Researcher: The target is phosphoheptose isomerase from unclassified Candidatus Omnitrophota: MKGKVISYFKESVRVKNEFFTRNIEEIIQAVEVLRRCLVEEKRCVFVFGNGGSAADSQHFAAELVGRFRKHRRPLPVYALTTNTSTLTAVGNDYSFEEIFRRQLEAFLKPGDVVIAISTSGLSPNVISGVELARKMGACVISLTGKDGGKLKEISDICLVVSSPHTSIIQEVHIMCLHVFSYLIEESLSS

The starting minibinder is: SSRRLSRAEIIAILLELFLEDIRRTFASSSDFDDDDDAELLEELIEEVEENFEEYIREEEEKERQ

In silico complex, binder last:
């Protein structure tokens, strides 16, 4: 039991260390895109994913609408993962593949940003949302894992956690979203 | 008003959050409770700091060029 916990902890740290140092340029680029979008252009960010990535999506939105560490004005970040009536209606009446795409069609505007989260990079409903977001003129940031999958090919910025383990990929994703939250908040401080 | 953060600021904040994450995970686990575990924590922190120090040195060298 303890040996497996230690091994998991060490691997989680190793993967995070590798990810942040290998992807530092992409992280810097993503932060600047988000800062310009939310702070300068006063446009919206939409964030979505399935399962644990749905939880990460609404966690991130809460940090920007609420706060991460410092008091500042709310920033318009919308998680597409929270309205169970919308999700079940679209899933039942159209398809599960469309649950994010249809919300984006209703709300997304040119110059908005999407954050698409998929540990495989292959989730069909996430890909469908990203494909529409591109056509609508939004910038696409994706948080992926493994080899980045299809999302790597169709995102403007794709952050790939090189690990086969979904739970570790998700740990890196939530930490990356915390990094975004902190840096965006710091950009507002004088 | 807002400002663009420098690369050095971004790297420093990333390191700060990463070290906090490591320490928080260690502190919250009842399985990490002896001197060998504390030594593991120190080793992991040093490893992360050394890796980020390499990037800091590279940024400083770019400034000199």
């Amino acid at each position: 039991m303890k040996g497996k916990v230690i091994s998991y902890f060490k691997e989680s740290v190793r993967v995070k260390n590798e990810f942040f140092t290998r992807n530092i340029e992409e992280i810097i680029q993503a932060v600047e895109v988000l800062r310009r979008c939310l702070v300068e252009e006063k446009r919206c960010v939409f964030v979505f994913g399935n399962g644990g990535s749905a939880a990460d999506s609404q966690h991130f939105a809460a940090e920007l609408v609420g706060r991460f560490r410092k008091h500042r004005r709310p920033l318009p970040v919308y998680a597409l993962t929270t309205n169970t009536s919308t999700l079940t209606a679209v899933g039942n009446d159209y398809s599960f593949e469309e649950i994010f795409r249809r919300q984006l069609e209703a709300f997304l505007k040119p110059g908005d940003v999407v954050i698409a989260i998929s540990t495989s990079g292959l989730s069909p409903n996430v890909i469908s949302g990203v494909e529409l977001a591109r056509k609508m003129g939004a910038c696409v940031i994706s948080l992926t894992g493994k080899d980045g999958g299809k999302l790597k090919e169709i995102s403007d910025i794709c952050l790939v956690v090189s690990s086969p383990h979904t739970s570790i990929i998700q740990e890196v994703h939530i930490m990356c979203l915390h990094v975004f939250s902190y840096l965006i908040e710091e950009s507002l401080s004088s | 008003s807002s400002r663009r953060l420098s690369r050095a600021e971004i790297i420093a904040i990333l390191l700060e959050l990463f070290l906090e994450d490591i320490r928080r995970t260690f502190a919250s686990s009842s399985d990490f409770d002896d001197d060998d575990d504390a030594e593991l924590l120190e080793e992991l922190i040093e490893e992360v700091e050394e890796n980020f120090e390499e990037y800091i040195r590279e940024e400083e060298e770019k400034e000199r060029q």

Modeller: All structures and binding outcomes here are computed, not measured.

Researcher: Weaker or stronger: the binder with E20Q+D31V?

Modeller: Neither, by prediction, so the starting design remains our template. Binder Gln20 gives up the salt bridge to target Arg69, while Val31, in the central loop, keeps target Val5 and adds packing against Lys2.

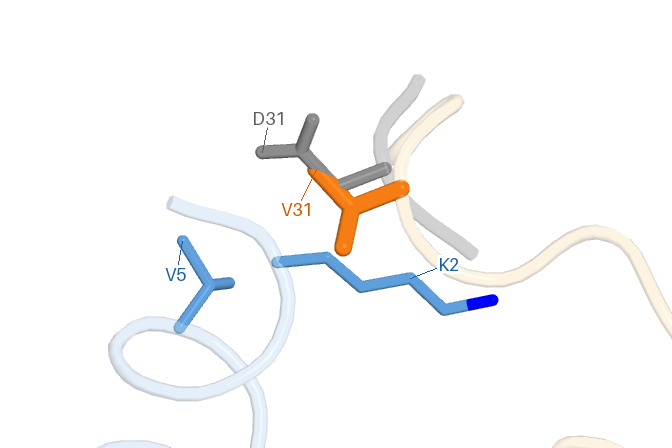
D31V beside target Lys2 and Val5, with the old side chain gray, the new one orange and target residues blue. Dashes in these pictures mark polar contacts in a single prediction; only those that persist from model to model count as bonds in the text.

Researcher: Is S2H+F18M likely to gain or lose affinity?

Modeller: Likely neither; predicted affinity holds, and the template stays. In the binder's N-terminal loop, His2 lets go of target Arg35 and Val39. In helix 1, Met18 covers target Lys16, Asn17 and Met175 as phenylalanine does, suggesting that no aromatic ring is needed.

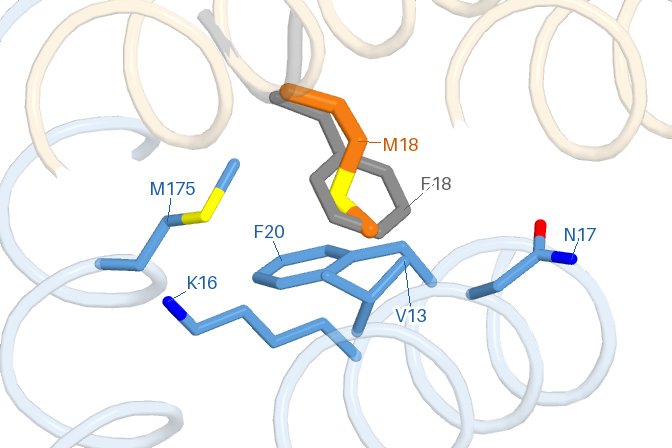
F18M with target Lys16, Asn17 and Met175.

Researcher: Characterise the binding outcome of R4K+D21V.

Modeller: Impaired binding is predicted. Both substitutions remove salt bridges, from binder position 4 to target Glu32 and from position 21 to target Lys16. Valine also only grazes target Met175. Either substitution could be responsible.

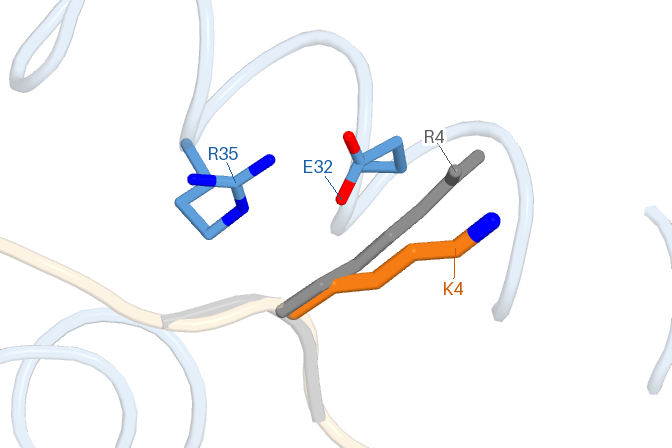
R4K with target Glu32 and Arg35.

Researcher: Is R3D+R7D an upgrade?

Modeller: No, a predicted downgrade. Binder Asp3 loses the backbone hydrogen bond to target Ser187. Asp7, early in helix 1, still rests against target Ile28 but cannot form arginine's salt bridge with Glu25, which may now repel it.

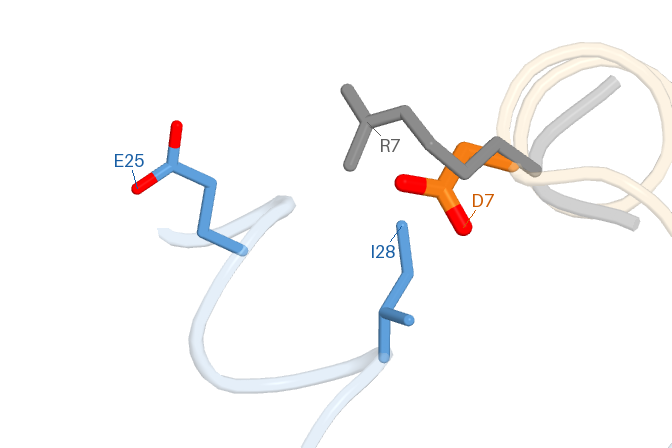
R7D with target Glu25 and Ile28.

Researcher: Weaker or stronger with S2P+L40R?

Modeller: Much weaker, as modelled. Binder Pro2 keeps target Val39 but loses the hydrogen bond to Arg35. In helix 2, Arg40 puts a positive charge beside target Lys10, where leucine offers neutral packing, so repulsion plausibly contributes.

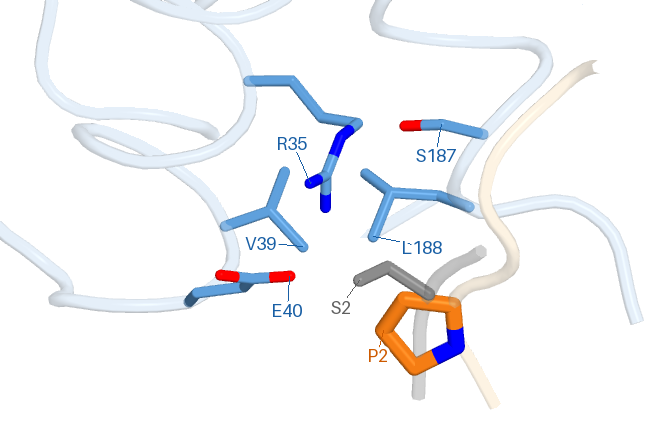
S2P with target Arg35, Val39 and nearby residues.

Researcher: Would R7H+E20P gain or lose affinity?

Modeller: It is expected to lose a great deal. The binder cannot be placed reliably, so contacts offer no explanation. Proline probably disrupts helix 1, and histidine is a shorter, mostly neutral replacement for binder Arg7.

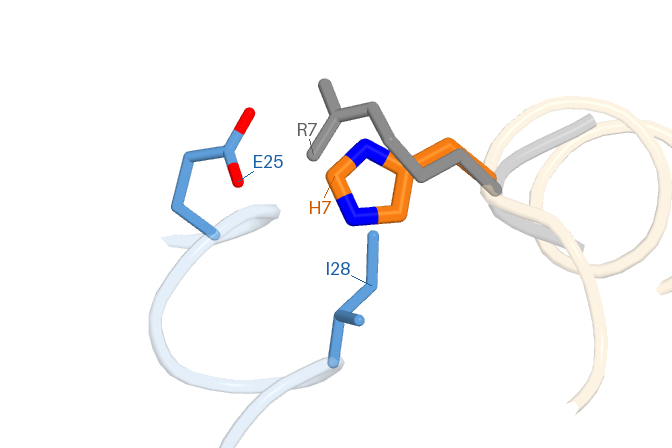
R7H with target Glu25 and Ile28.

Researcher: How does binding fare with R3E+R7L?

Modeller: It is severely impaired in the prediction. Binder Glu3 has no stable partner, and Leu7 forfeits the bridge to target Glu25 while scarcely reaching Ile28. Neighbouring binder residues Arg4 and Leu5 lose packing too, suggesting that this whole end loosens.

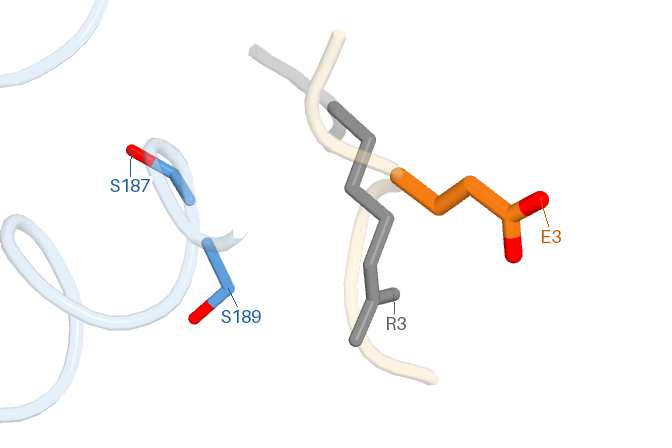
R3E with target Ser187 and Ser189.

Researcher: Is F18L+Y55V an upgrade?

Modeller: Yes, a predicted upgrade, and this design becomes the template. Binder Leu18 keeps target Lys16 and Met175 but releases Asn17. In helix 2, Val55 retains target Thr21 and adds Ile24. Smaller aliphatic side chains may fit this helical surface better, though neither substitution can be credited alone.

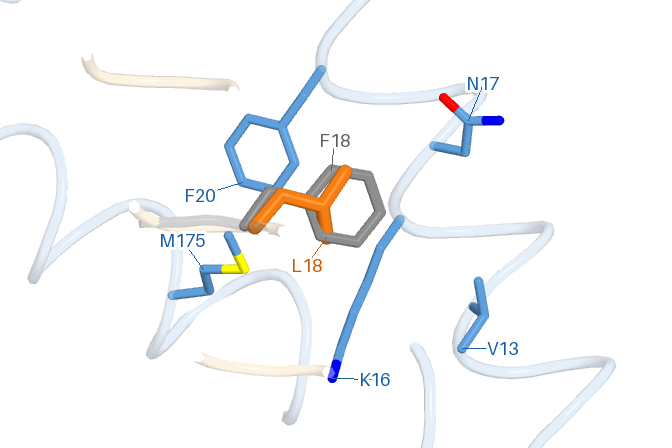
F18L with target Lys16, Asn17 and Met175.

Researcher: Weaker or stronger: that template with R3H+D31L?

Modeller: Weaker, by prediction. Both positions keep their contacts, His3 with target Ser187 and Leu31 with target Lys2 and Val5. The cost may be indirect: binder Ser2 leaves target Arg35 and Val39, and binder Leu5 leaves target Leu183.

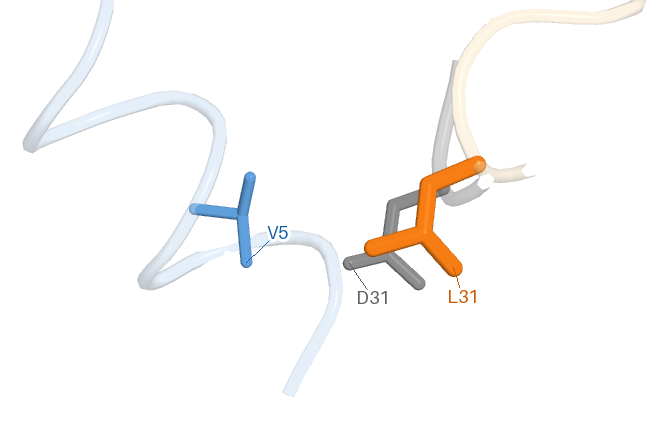
D31L with target Val5.

Researcher: Assess whether L14V+N51S is likely to gain or lose affinity.

Modeller: A gain is predicted, making this the new template. In helix 1, binder Val14 keeps target Phe20 and trades Ile27 and Val179 for Ile24. In helix 2, Ser51 still hydrogen-bonds to target Asn17 but leaves Thr21. Smaller side chains may let the helices settle better, though the contacts alone don't explain the gain.

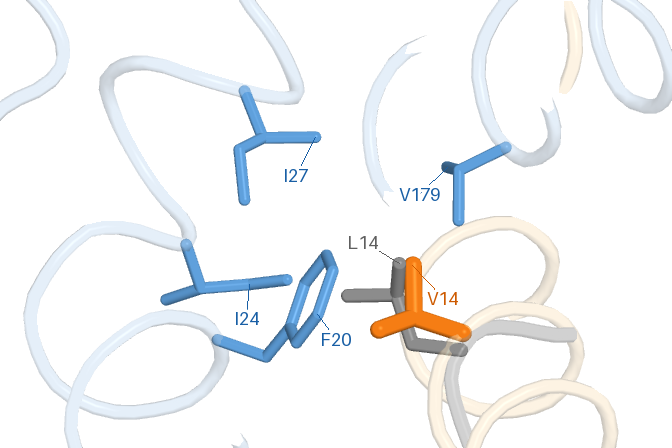
L14V with target Phe20, Ile24, Ile27 and Val179.

Researcher: Characterise the outcome of R3H+E16M.

Modeller: Computed binding is essentially unchanged, so neither is kept. Binder His3 preserves the backbone bond to target Ser187 and adds Ser190. Met16 lies against target Tyr182, whereas the template's glutamate has no stable partner. The extra packing brings no evident benefit.

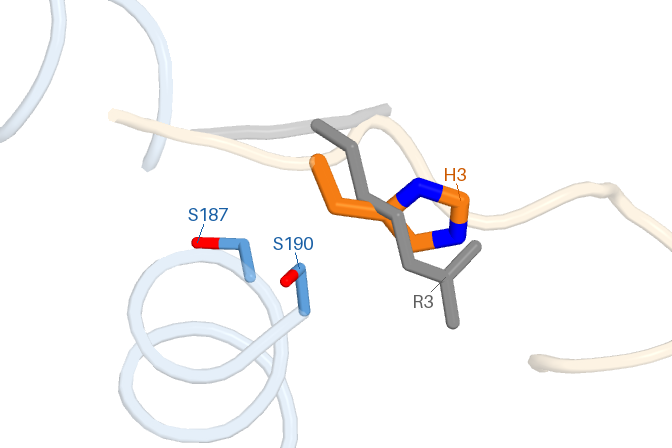
R3H with target Ser187 and Ser190.

Researcher: Is R3E+I10L an upgrade?

Modeller: No, a modelled downgrade. Binder Glu3 again loses the bond to target Ser187. Leu10, in helix 1, keeps target Ile28 but loses Leu183, so isoleucine's branching may be better suited to touching both.

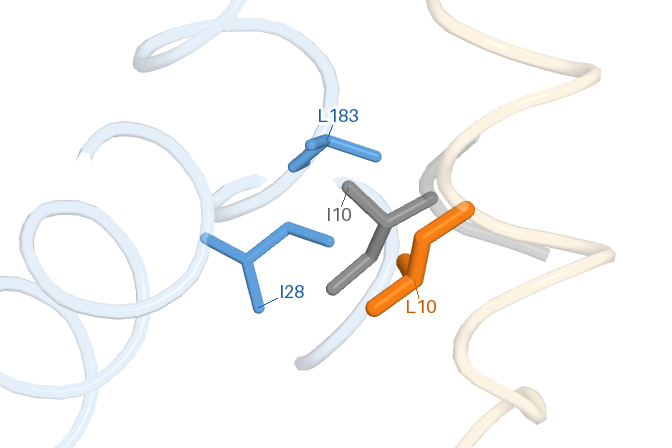
I10L with target Ile28 and Leu183.

Researcher: Weaker or stronger with S1T+L5H?

Modeller: Neither, by prediction, and the template stands. Binder Thr1 still hydrogen-bonds to target Ser189, although their backbone pairing goes. His5 sits against target Leu183 and Glu186 as leucine does, suggesting that this loop position tolerates some polarity.

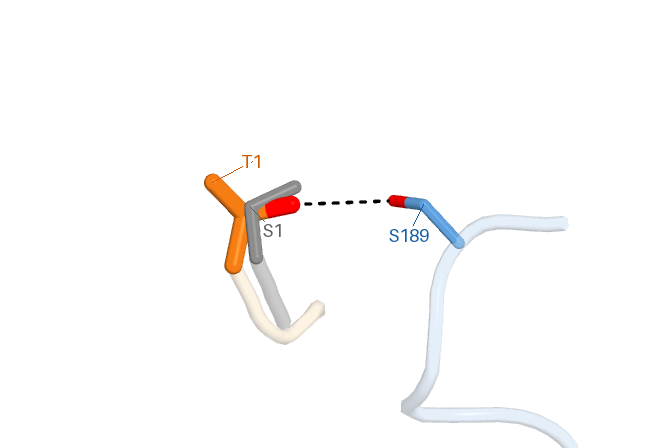
S1T with target Ser189.

Researcher: Is R3E+F52L likely to gain or lose affinity?

Modeller: A large loss is predicted, with no dependable bound arrangement to interpret. In the template, binder Arg3 bonds to target Ser187, and binder Phe52 covers target Phe20 and Thr21. Disturbing both may loosen the N-terminal loop and helix 2 together.

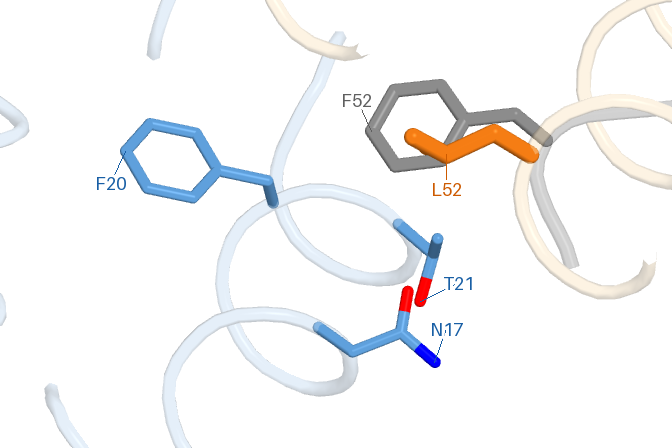
F52L with target Asn17, Phe20 and Thr21.

Researcher: What happens to binding with S1Y+L18M?

Modeller: It is predicted to be impaired. Binder Tyr1 loses serine's hydrogen bonding to target Ser189. Met18 adds target Asn17 and Phe20, but binder Phe52 loses that same Phe20, and binder Val14 loses target Ile24. Methionine may be crowding its neighbours.

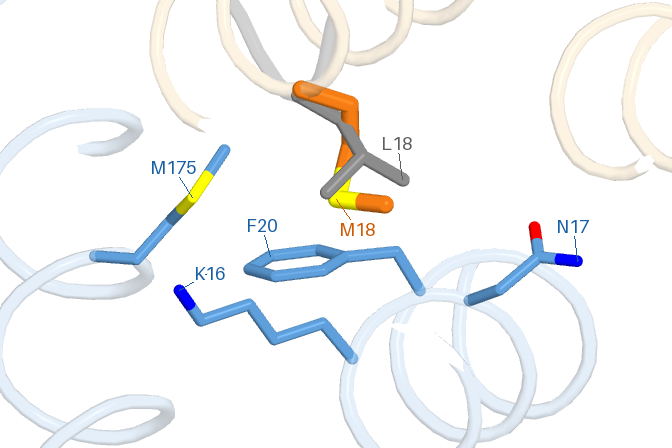
L18M with target Lys16, Asn17, Phe20 and Met175.

Researcher: Is E20A+D34T an upgrade?

Modeller: No, more of a predicted sidegrade, and it is not carried forward. Binder Ala20 loses the salt bridge to target Arg69, and Thr34 the one to target Lys2. Binder Asp33 and Asp37 still pair with that lysine, which may cushion the loss.

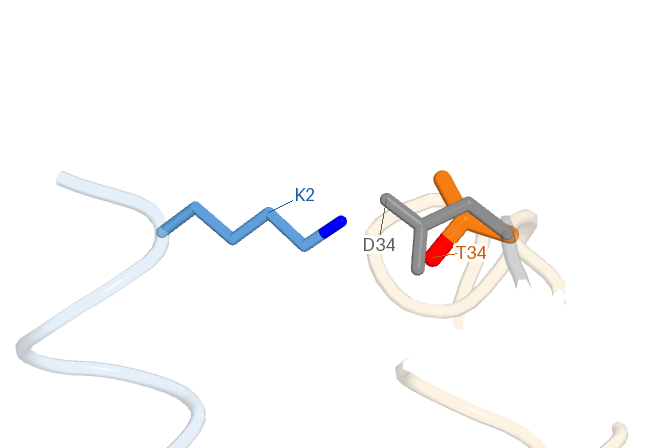
D34T with target Lys2.

Researcher: Weaker or stronger with D21K+I22F?

Modeller: Weaker, as modelled. Binder Lys21 still contacts target Met175 but reverses the charge that pairs with Lys16. The bulkier binder Phe22 keeps target Val13 and adds Lys16, while packing slips elsewhere. As with D21V, the missing salt bridge is a plausible cause.

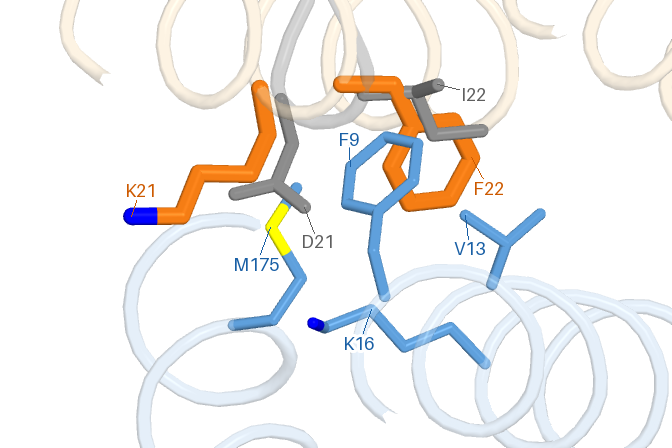
D21K+I22F with target Phe9, Val13, Lys16 and Met175.

Researcher: Which design is best overall?

Modeller: The one carrying L14V+F18L+N51S+Y55V. It is predicted to bind far better than the start, with a confidently modelled interface: SSRRLSRAEIIAIVLELLLEDIRRTFASSSDFDDDDDAELLEELIEEVEESFEEVIREEEEKERQ

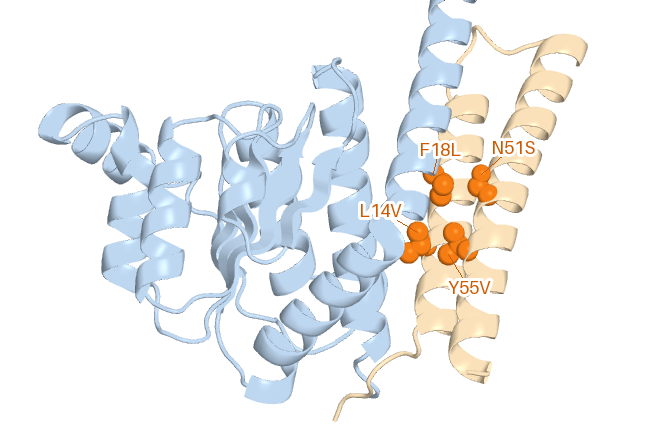
The final complex, with the target pale blue, the binder pale orange and side chains that differ from the start as orange spheres.

Researcher: What does this target want from a binder?

Modeller: The predictions favor a snug hydrophobic face. Binder Ile10, Ile13 and Leu17 cover the patch formed by target Ile28, Val179, Tyr182 and Leu183. Binder Val14, Phe52 and Val55 cover target Phe20, Thr21 and Ile24, while binder Phe32 and Leu44 meet target Phe9. The gains come with smaller binder side chains, introduced in pairs: Leu18 with Val55, and Val14 with the hydrogen-bonding Ser51.

Around that face, they favor complementary charges: binder Arg4 against target Glu32, Arg7 against target Glu25, Asp21 against target Lys16, and some acidic residues near target Lys2. The bridges from binder Glu20 and Asp34 appear dispensable.

They disfavor designs with an acid at binder position 3, replacements for Arg7 or Asp21, leucine at 10 or 52, arginine at 40, or proline within helix 1. Each of these comes with a second substitution, so its individual cost is an inference.